Interviewer: Which surface of the target does this binder cover?

Designer: An exposed strand of a CARDB domain-containing protein from Longimonas, plus a neighbouring strand and nearby loops. The binder is a nanobody that lays its CDR3 loop along that surface.

Interviewer: The target sequence is: MLSLLLLGGIGVGCGSDASSRSEDIEVRNFRYVEQPNGEREFTADVHNTGSEDIPIAQIEVSLFDETGAQMGTQHIEVEDIPSNGSRSFTQALAHDGPVGQARVNSVMVP

The starting nanobody, numbered sequentially along its chain, is: QVQLVESGGGLVQPGGSLRLSCAASGITVSSVEVGWYRQAPGKQRELVARSDTGGRTDYADSVKGRFTISRDNDKSTVYLQMNSLKPEDTAVYYCNIIYYFGGGGWARESWGQGTQVTVSS

Here is the predicted structure of the unmutated complex.
């Protein structure tokens, strides 16, 4: 009937899965840029510190207005990030109104 | 909003000098990196000179020894002194400022609209 047990040791193992790849992504030099022609965009370098290529990373950016109130979020996809390598992105701002601050909130590797 | 206005461009003969100014408004910052970039017709925008928040400067090889970046923080103004000008220095020159938020991992980057420099005999 029952079986409980034995679970002994957790040993070491915790098998890691795809979720561990998000920890291999570093977003570097994240900037909110106002270009001379008035365009507003985000740029950064997305670096993969891991040993395997990452086909897609999804970056969530939180946006705040000049009073510090949250304006919303914007999601950015970056493709084909090589192991021990980087990909840069430029993504137009998708919200109206002045941005006072922006920050990377999370990174996910699906 | 940060606003950058360049001035001091114009037409000059080879061997001449110009001083560009960039007046910045709307900045009250704990740290600012400043720079000058240029873009000639048909070419990509390239770095000319940069000064980081600690005052360390960096120059494109093509302008080393001829151009000097400086700034006056009390006047919120950035300068580019350009000596020994050559025809290949002809370009629109853009002021650039990067403001780093302390404690945060992000920066705000602003560009001016540019000032034309033409070096022609």
């Amino acid at each position: 009937m029952l079986s409980l047990l034995l679970l002994g040791g957790i040993g070491v193992g915790c098998g890691s899965d795809a979720s561990s790849r998000s920890e291999d992504i570093e977003v570097r030099n994240f900037r909110y840029v106002e270009q001379p022609n008035g365009e507003r965009e985000f740029t950064a370098d997305v670096h993969n510190t891991g040993s395997e290529d990452i086909p897609i990373a999804q970056i969530e950016v939180s946006l705040f207005d000049e009073t510090g109130a949250q304006m919303g979020t914007q999601h950015i996809e970056v493709e084909d990030i090589p192991s021990n390598g980087s990909r840069s992105f430029t993504q137009a701002l998708a919200h109206d109104g002045p941005v006072g601050q922006a920050r990377v909130n999370s990174v996910m590797v699906p | 909003q940060v606003q950058l206005v360049e001035s001091g461009g114009g037409l000059v003969q080879p061997g001449g000098s110009l001083r560009l100014s960039c007046a910045a408004s709307g900045i009250t910052v704990s740290s600012v990196e400043v720079g000058w970039y240029r873009q000639a017709p048909g070419k990509q925008r390239e770095l000319v000179a940069r000064s980081d928040t600690g005052g360390r400067t960096d120059y494109a090889d093509s302008v080393k020894g001829r151009f000097t970046i400086s700034r006056d923080n009390d006047k919120s103004t950035v300068y580019l002194q350009m000596n020994s000008l050559k025809p290949e220095d002809t370009a629109v020159y853009y002021c650039n400022i990067i403001y780093y938020f302390g404690g945060g991992g992000w920066a705000r980057e602003s560009w001016g609209q540019g000032t034309q420099v033409t070096v022609s005999s």

How do they meet?

Designer: Binder Ala107, Glu109 and Trp111 pair their backbones with the target stretch from Phe30 to Glu34, while binder Trp106 and Arg108 also reach the segment from target Val99 to Ala102. All structures and binding outcomes here are computational estimates, and none has been measured.

Interviewer: Is A107V with E109Q something I'd regret ordering?

Designer: Probably; predicted binding gets worse. Binder Ala107 hydrogen-bonds to the backbone of target Phe30 and Tyr32. Binder Glu109 does likewise with Tyr32 and Glu34, rests against Val33 and forms a salt bridge with Arg31. The candidate has no reliable placement, so its contacts are unknown. Lost charge or added bulk could be responsible.

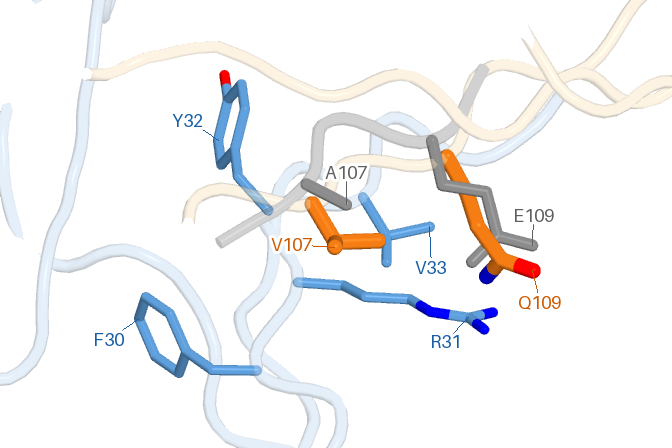
A107V and E109Q overlaid on the earlier pose by target Phe30 to Val33, with old side chains gray, new ones orange and target residues blue. Dashes in these pictures mark polar contacts in a single prediction; the description keeps to bonds found in a majority of the models.

Interviewer: Before I put S30R and V32P on the order sheet, do they hurt binding?

Designer: No, they are predicted to help, and this becomes the best design so far. Both sit in the binder's CDR1, with no consistent target contact before or after. Proline might stiffen the loop, but the contacts don't explain the gain.

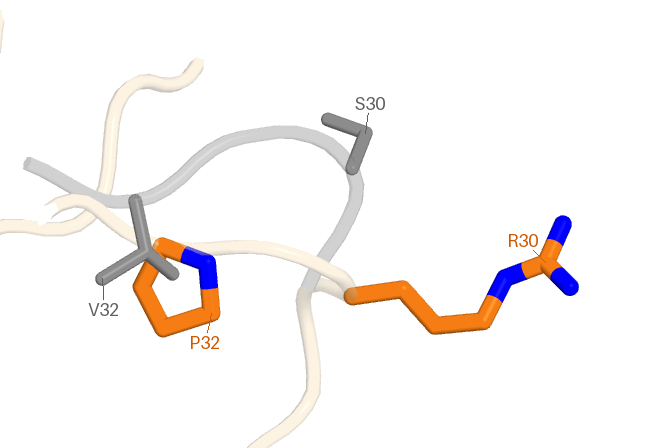
S30R and V32P, with no target residue close enough to draw.

Interviewer: Rate W106Q with E109F as positive, negative or null for affinity.

Designer: Strongly negative, the prediction says. Binder Trp106 lies against target Phe30 and Gln101, and glutamine lacks its broad ring. Phenylalanine cannot reproduce Glu109's salt bridge to target Arg31. Either loss could matter, but no dependable pose emerges to tell us more.

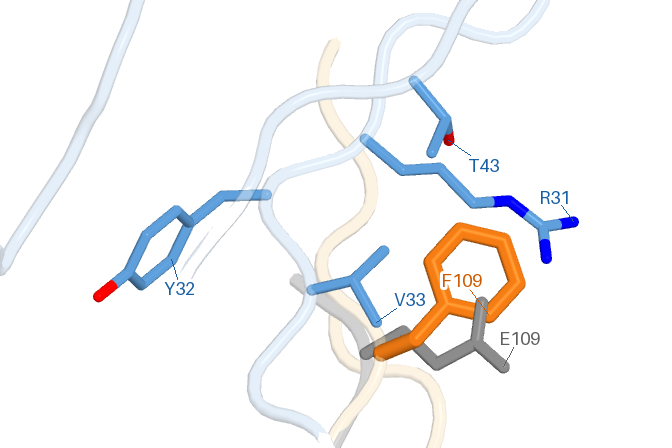
E109F overlaid on the earlier pose, near target Arg31, Tyr32, Val33 and Thr43.

Interviewer: Can I order G105N without worrying about losing binding?

Designer: Yes, binding is expected to improve, and we keep it. This CDR3 position only grazes target Phe30, as glycine or asparagine. Replacing glycine may restrain the loop just ahead of Trp106, though that is an inference.

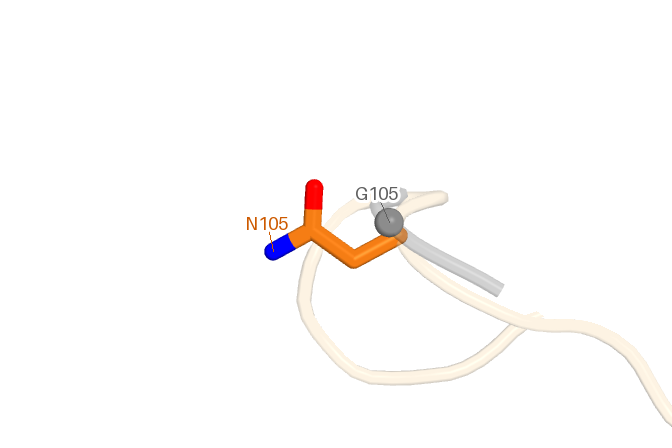
G105N, with no target residue in drawing range.

Interviewer: Does Y100D with W106Y improve binding, or is it a liability?

Designer: It's a predicted liability. Binder Tyr100 brushes target Arg31, but aspartate finds no lasting contact there despite its complementary charge. At binder position 106, tryptophan's contact with target Gln101 gives way to tyrosine's with Phe30. Binder Gln1 also loses its backbone hydrogen bond to target Glu66. The smaller ring may fit less well, but neither change is isolated.

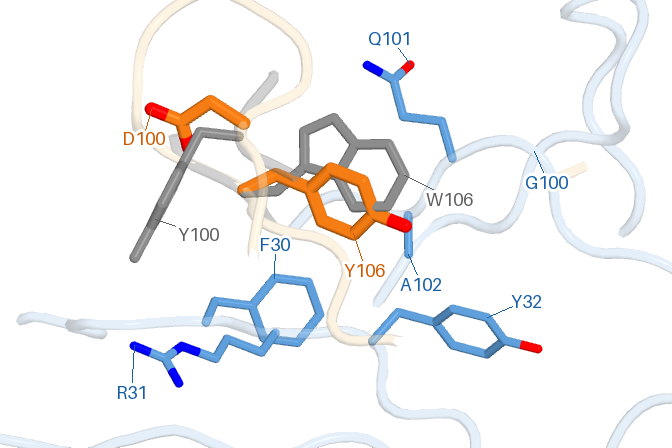
W106Y and Y100D, with target Phe30 to Tyr32 and Gly100 to Ala102.

Interviewer: Say whether I98Q with N105L raises binding.

Designer: It doesn't; predicted binding is about flat, so neither is kept. Binder Gln98 hydrogen-bonds to target Arg31, which isoleucine only skims, and Leu105 stays as marginal to target Phe30 as asparagine. Binder Trp106 shifts from target Gln101 to Arg103, while binder Phe101 meets Gln101 and Ala107 meets Arg31. New contacts need not add up to a gain.

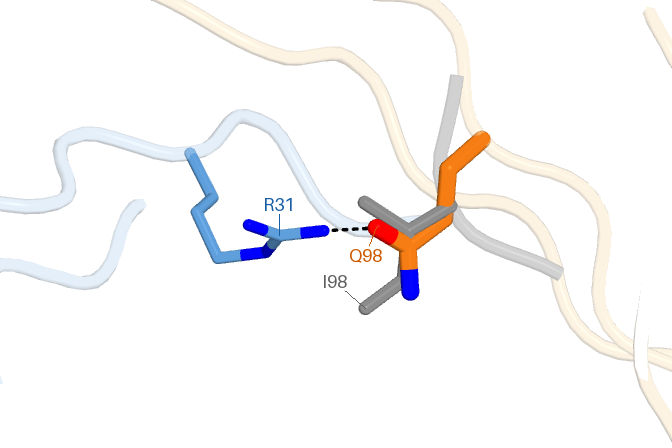
I98Q beside target Arg31.

Interviewer: Would I regret ordering R108A?

Designer: Probably; predicted binding gets far worse. Binder Arg108 lies along target Tyr32, forms a salt bridge with Glu34 and hydrogen-bonds to the backbone of Val99, linking both target segments. Alanine has neither the reach nor the polar tip for that, which plausibly explains why the model cannot settle on a pose.

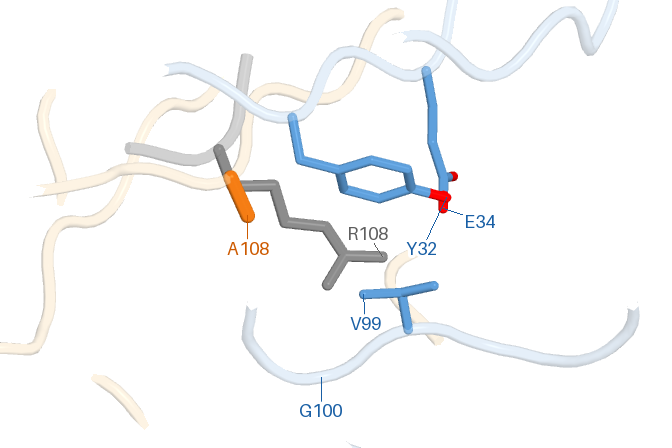
R108A with target Tyr32, Glu34, Val99 and Gly100.

Interviewer: Before Y99T goes on the order sheet, tell me: does it hurt binding?

Designer: No, it helps in the prediction and joins the best design so far. Neither residue at this CDR3 position holds a target contact, but binder Trp106 now also rests on target Ala102. The effect may be indirect, through how the loop sits.

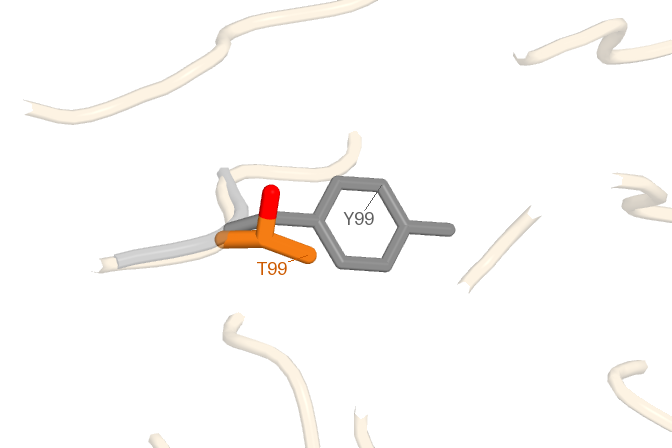
Y99T, with no target residue near enough to show.

Interviewer: Is W106F with E109D positive, negative or null for affinity?

Designer: Negative, and predicted to be heavily so. Binder Asp109 retains glutamate's contacts, including the salt bridge to target Arg31. Binder Phe106 keeps target Gln101 and Ala102 but trades Phe30 for Tyr32. Although binder Arg108 gains packing against target Glu34, Ala107 loses its backbone pairing with Phe30, and framework Arg45 and Tyr94 leave target Pro36. Two conservative changes together seem to loosen both ends of the interface.

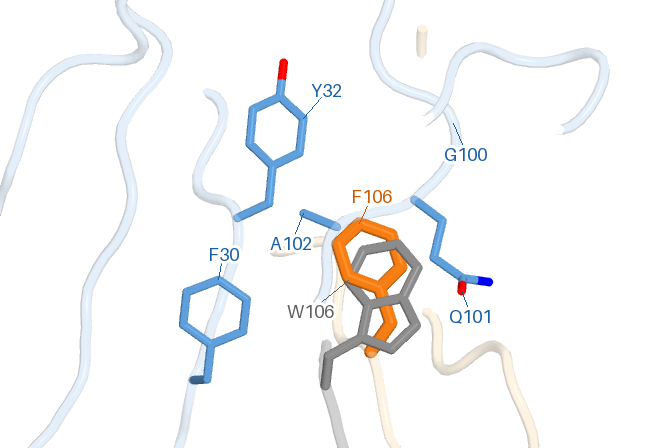
W106F among target Phe30, Tyr32 and Gly100 to Ala102.

Interviewer: Can I order A107W without fear of losing binding?

Designer: No, computed binding drops sharply. Binder Ala107 pairs with target Phe30 and Tyr32 through its backbone, yet with tryptophan no trustworthy pose is found. A large side chain may obstruct that close approach, which would also fit the earlier candidate carrying valine.

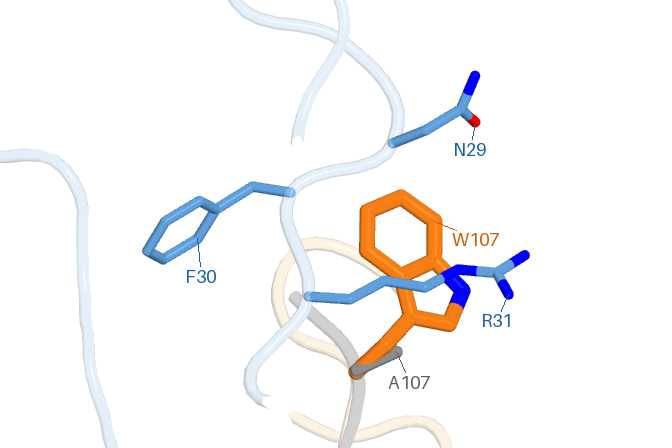
A107W near target Asn29, Phe30 and Arg31.

Interviewer: Is S31I with G102E an improvement or a liability?

Designer: It improves predicted binding, and both carry forward. Binder position 31, in CDR1, stays clear of the target either way. In CDR3, Glu102 reaches out to hydrogen-bond with target Gln101, where glycine has no side chain to offer. That bond is a plausible contributor, but the credit belongs to the pair.

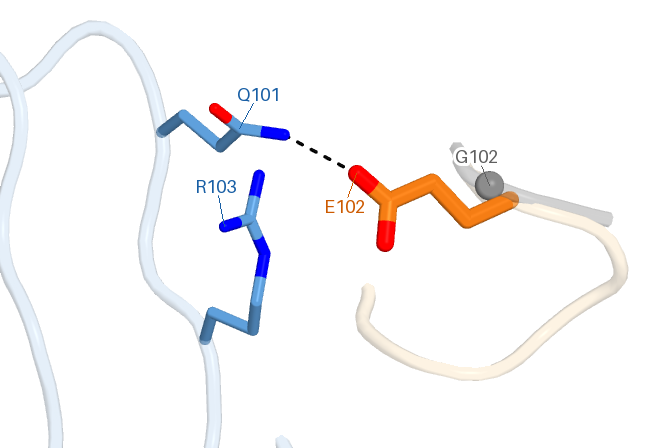
G102E with target Gln101 and Arg103.

Interviewer: Say whether E109G with S110G raises binding.

Designer: It doesn't; it lowers predicted binding greatly. The changes remove the side chains behind binder Glu109's salt bridge to target Arg31 and Ser110's hydrogen bond to target Glu34. No convincing complex results. Consecutive glycines may also leave this stretch too flexible to pair as a strand.

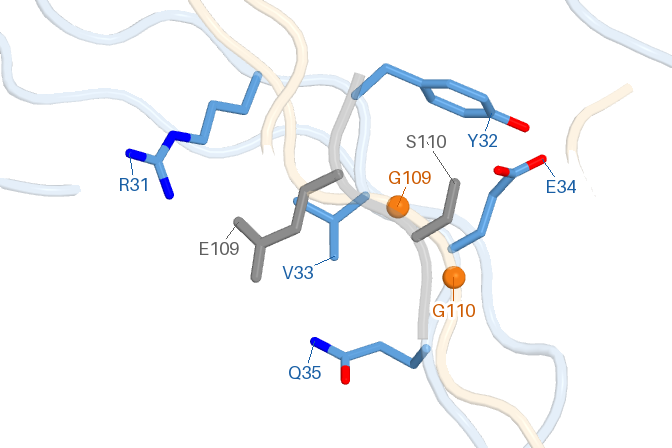
E109G and S110G overlaid on the earlier pose, along target Arg31 to Gln35.

Interviewer: Is Y100T with R108F an order I'd regret?

Designer: Probably; modelled binding is much worse. Binder Phe108 lies against target Tyr32 and Glu34 but cannot make arginine's salt bridge or its hydrogen bond to Val99. Binder Thr100 gives up tyrosine's light touch on target Arg31. Binder Trp106 also loses target Ala102, and Ser110 its bond to Glu34. Packing alone may not suffice at 108, though the other change clouds that reading.

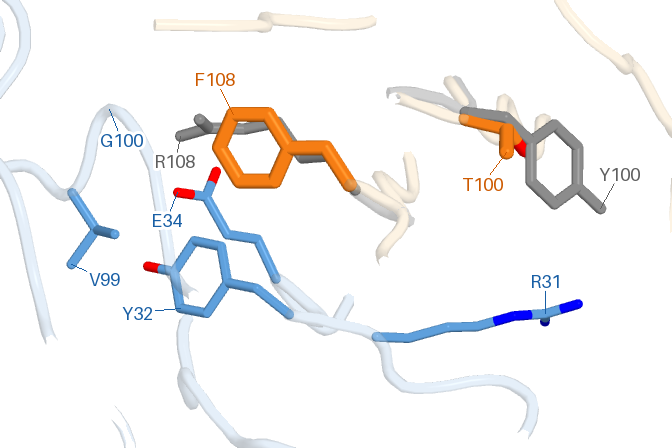
R108F and Y100T with target Arg31, Tyr32, Glu34, Val99 and Gly100.

Interviewer: Before I list R108N with S110W for ordering, does it hurt binding?

Designer: No, it's essentially neutral in the prediction, and the best design so far stands. Binder Asn108 loses the salt bridge but keeps target Tyr32 and hydrogen-bonds to the backbone of Gly100 instead of Val99. Binder Trp110 leans on target Glu34 in place of serine's hydrogen bond. Binder Trp106 moves from target Gln101 and Ala102 to Arg103 and Val104, and at target Gln101, packing by binder Phe101 replaces Glu102's bond. The new contacts may compensate, so the salt bridge looks replaceable in this combination.

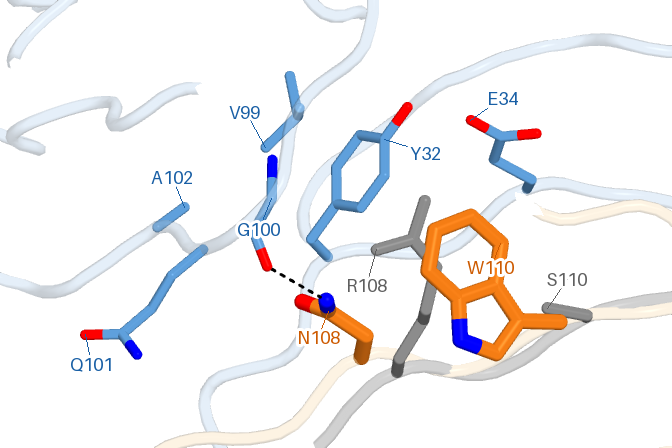
R108N and S110W with target Tyr32, Glu34 and Val99 to Ala102.

Interviewer: Rate R108S for affinity: positive, negative or null?

Designer: Negative, by a wide predicted margin. Binder Ser108 only skims target Tyr32, Gly100 and Gln101, making none of arginine's polar bonds. Binder Arg45 loses target Gln35 and Pro36, and Glu102 loses Gln101. Fresh packing by binder Gln1, Phe101 and Trp106 doesn't make up for it. Serine is polar but probably too short to span the site.

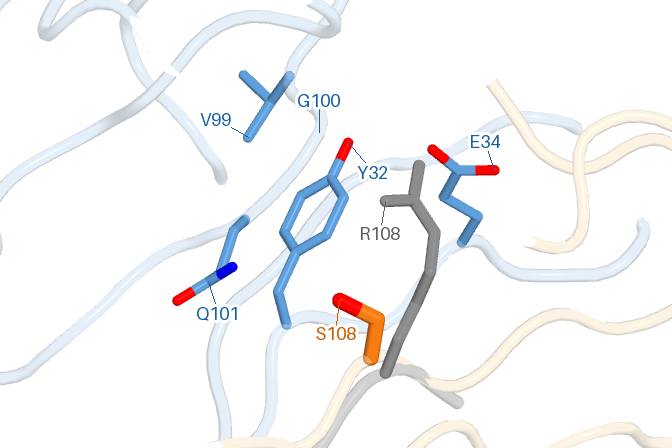
R108S with target Tyr32, Glu34 and Val99 to Gln101.

Interviewer: Can I order G104N without worrying about binding?

Designer: Yes, predicted binding holds steady, though the change isn't adopted. Neither glycine nor asparagine engages the target from this CDR3 position, so removing a glycine isn't automatically useful.

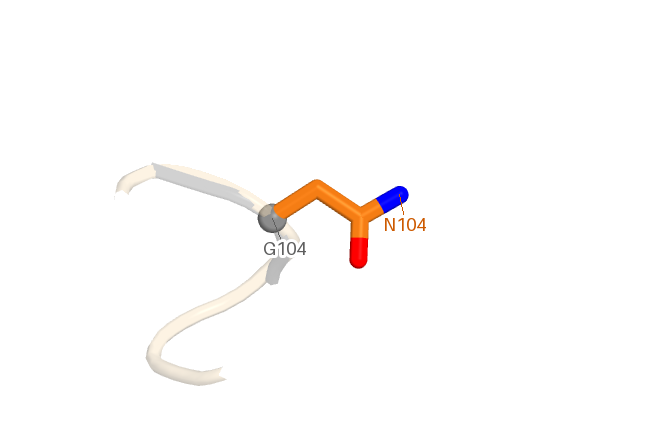
G104N, with no target residue close enough to appear.

Interviewer: Which design comes out best overall?

Designer: The one carrying S30R, S31I, V32P, Y99T, G102E and G105N. Its modelled interface is confident, and it is predicted to bind far better than the start. Its sequence is: QVQLVESGGGLVQPGGSLRLSCAASGITVRIPEVGWYRQAPGKQRELVARSDTGGRTDYADSVKGRFTISRDNDKSTVYLQMNSLKPEDTAVYYCNIITYFEGGNWARESWGQGTQVTVSS

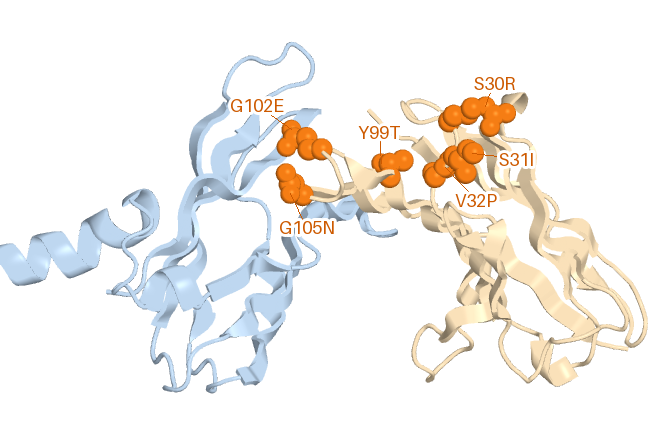
The whole final complex, with the target pale blue, the binder pale orange and changed side chains as orange spheres.

Interviewer: So what does this target want from a binder?

Designer: The predictions favor backbone pairing from binder Ala107, Glu109 and Trp111 to target Phe30, Tyr32 and Glu34, with a small side chain at 107. At binder 108 they favor a side chain that both lies on target Tyr32 and hydrogen-bonds to the backbone around Val99 and Gly100. Arginine does so while pairing with Glu34, and asparagine serves alongside Trp110. They also favor keeping binder Trp106 against target Phe30, Gln101 and Ala102, and Glu109 opposite target Arg31, although neither position is changed alone.

Around that core, binder Glu102 and Ser110 offer hydrogen bonds to target Gln101 and Glu34, and framework Arg45, Tyr94 and Trp111 cover target Pro36. The things to avoid are bulk at 107, short or purely hydrophobic side chains at 108, and paired glycines at 109 and 110. The predicted gains come from changes in CDR1 and the earlier part of CDR3, with the pairing strand left intact.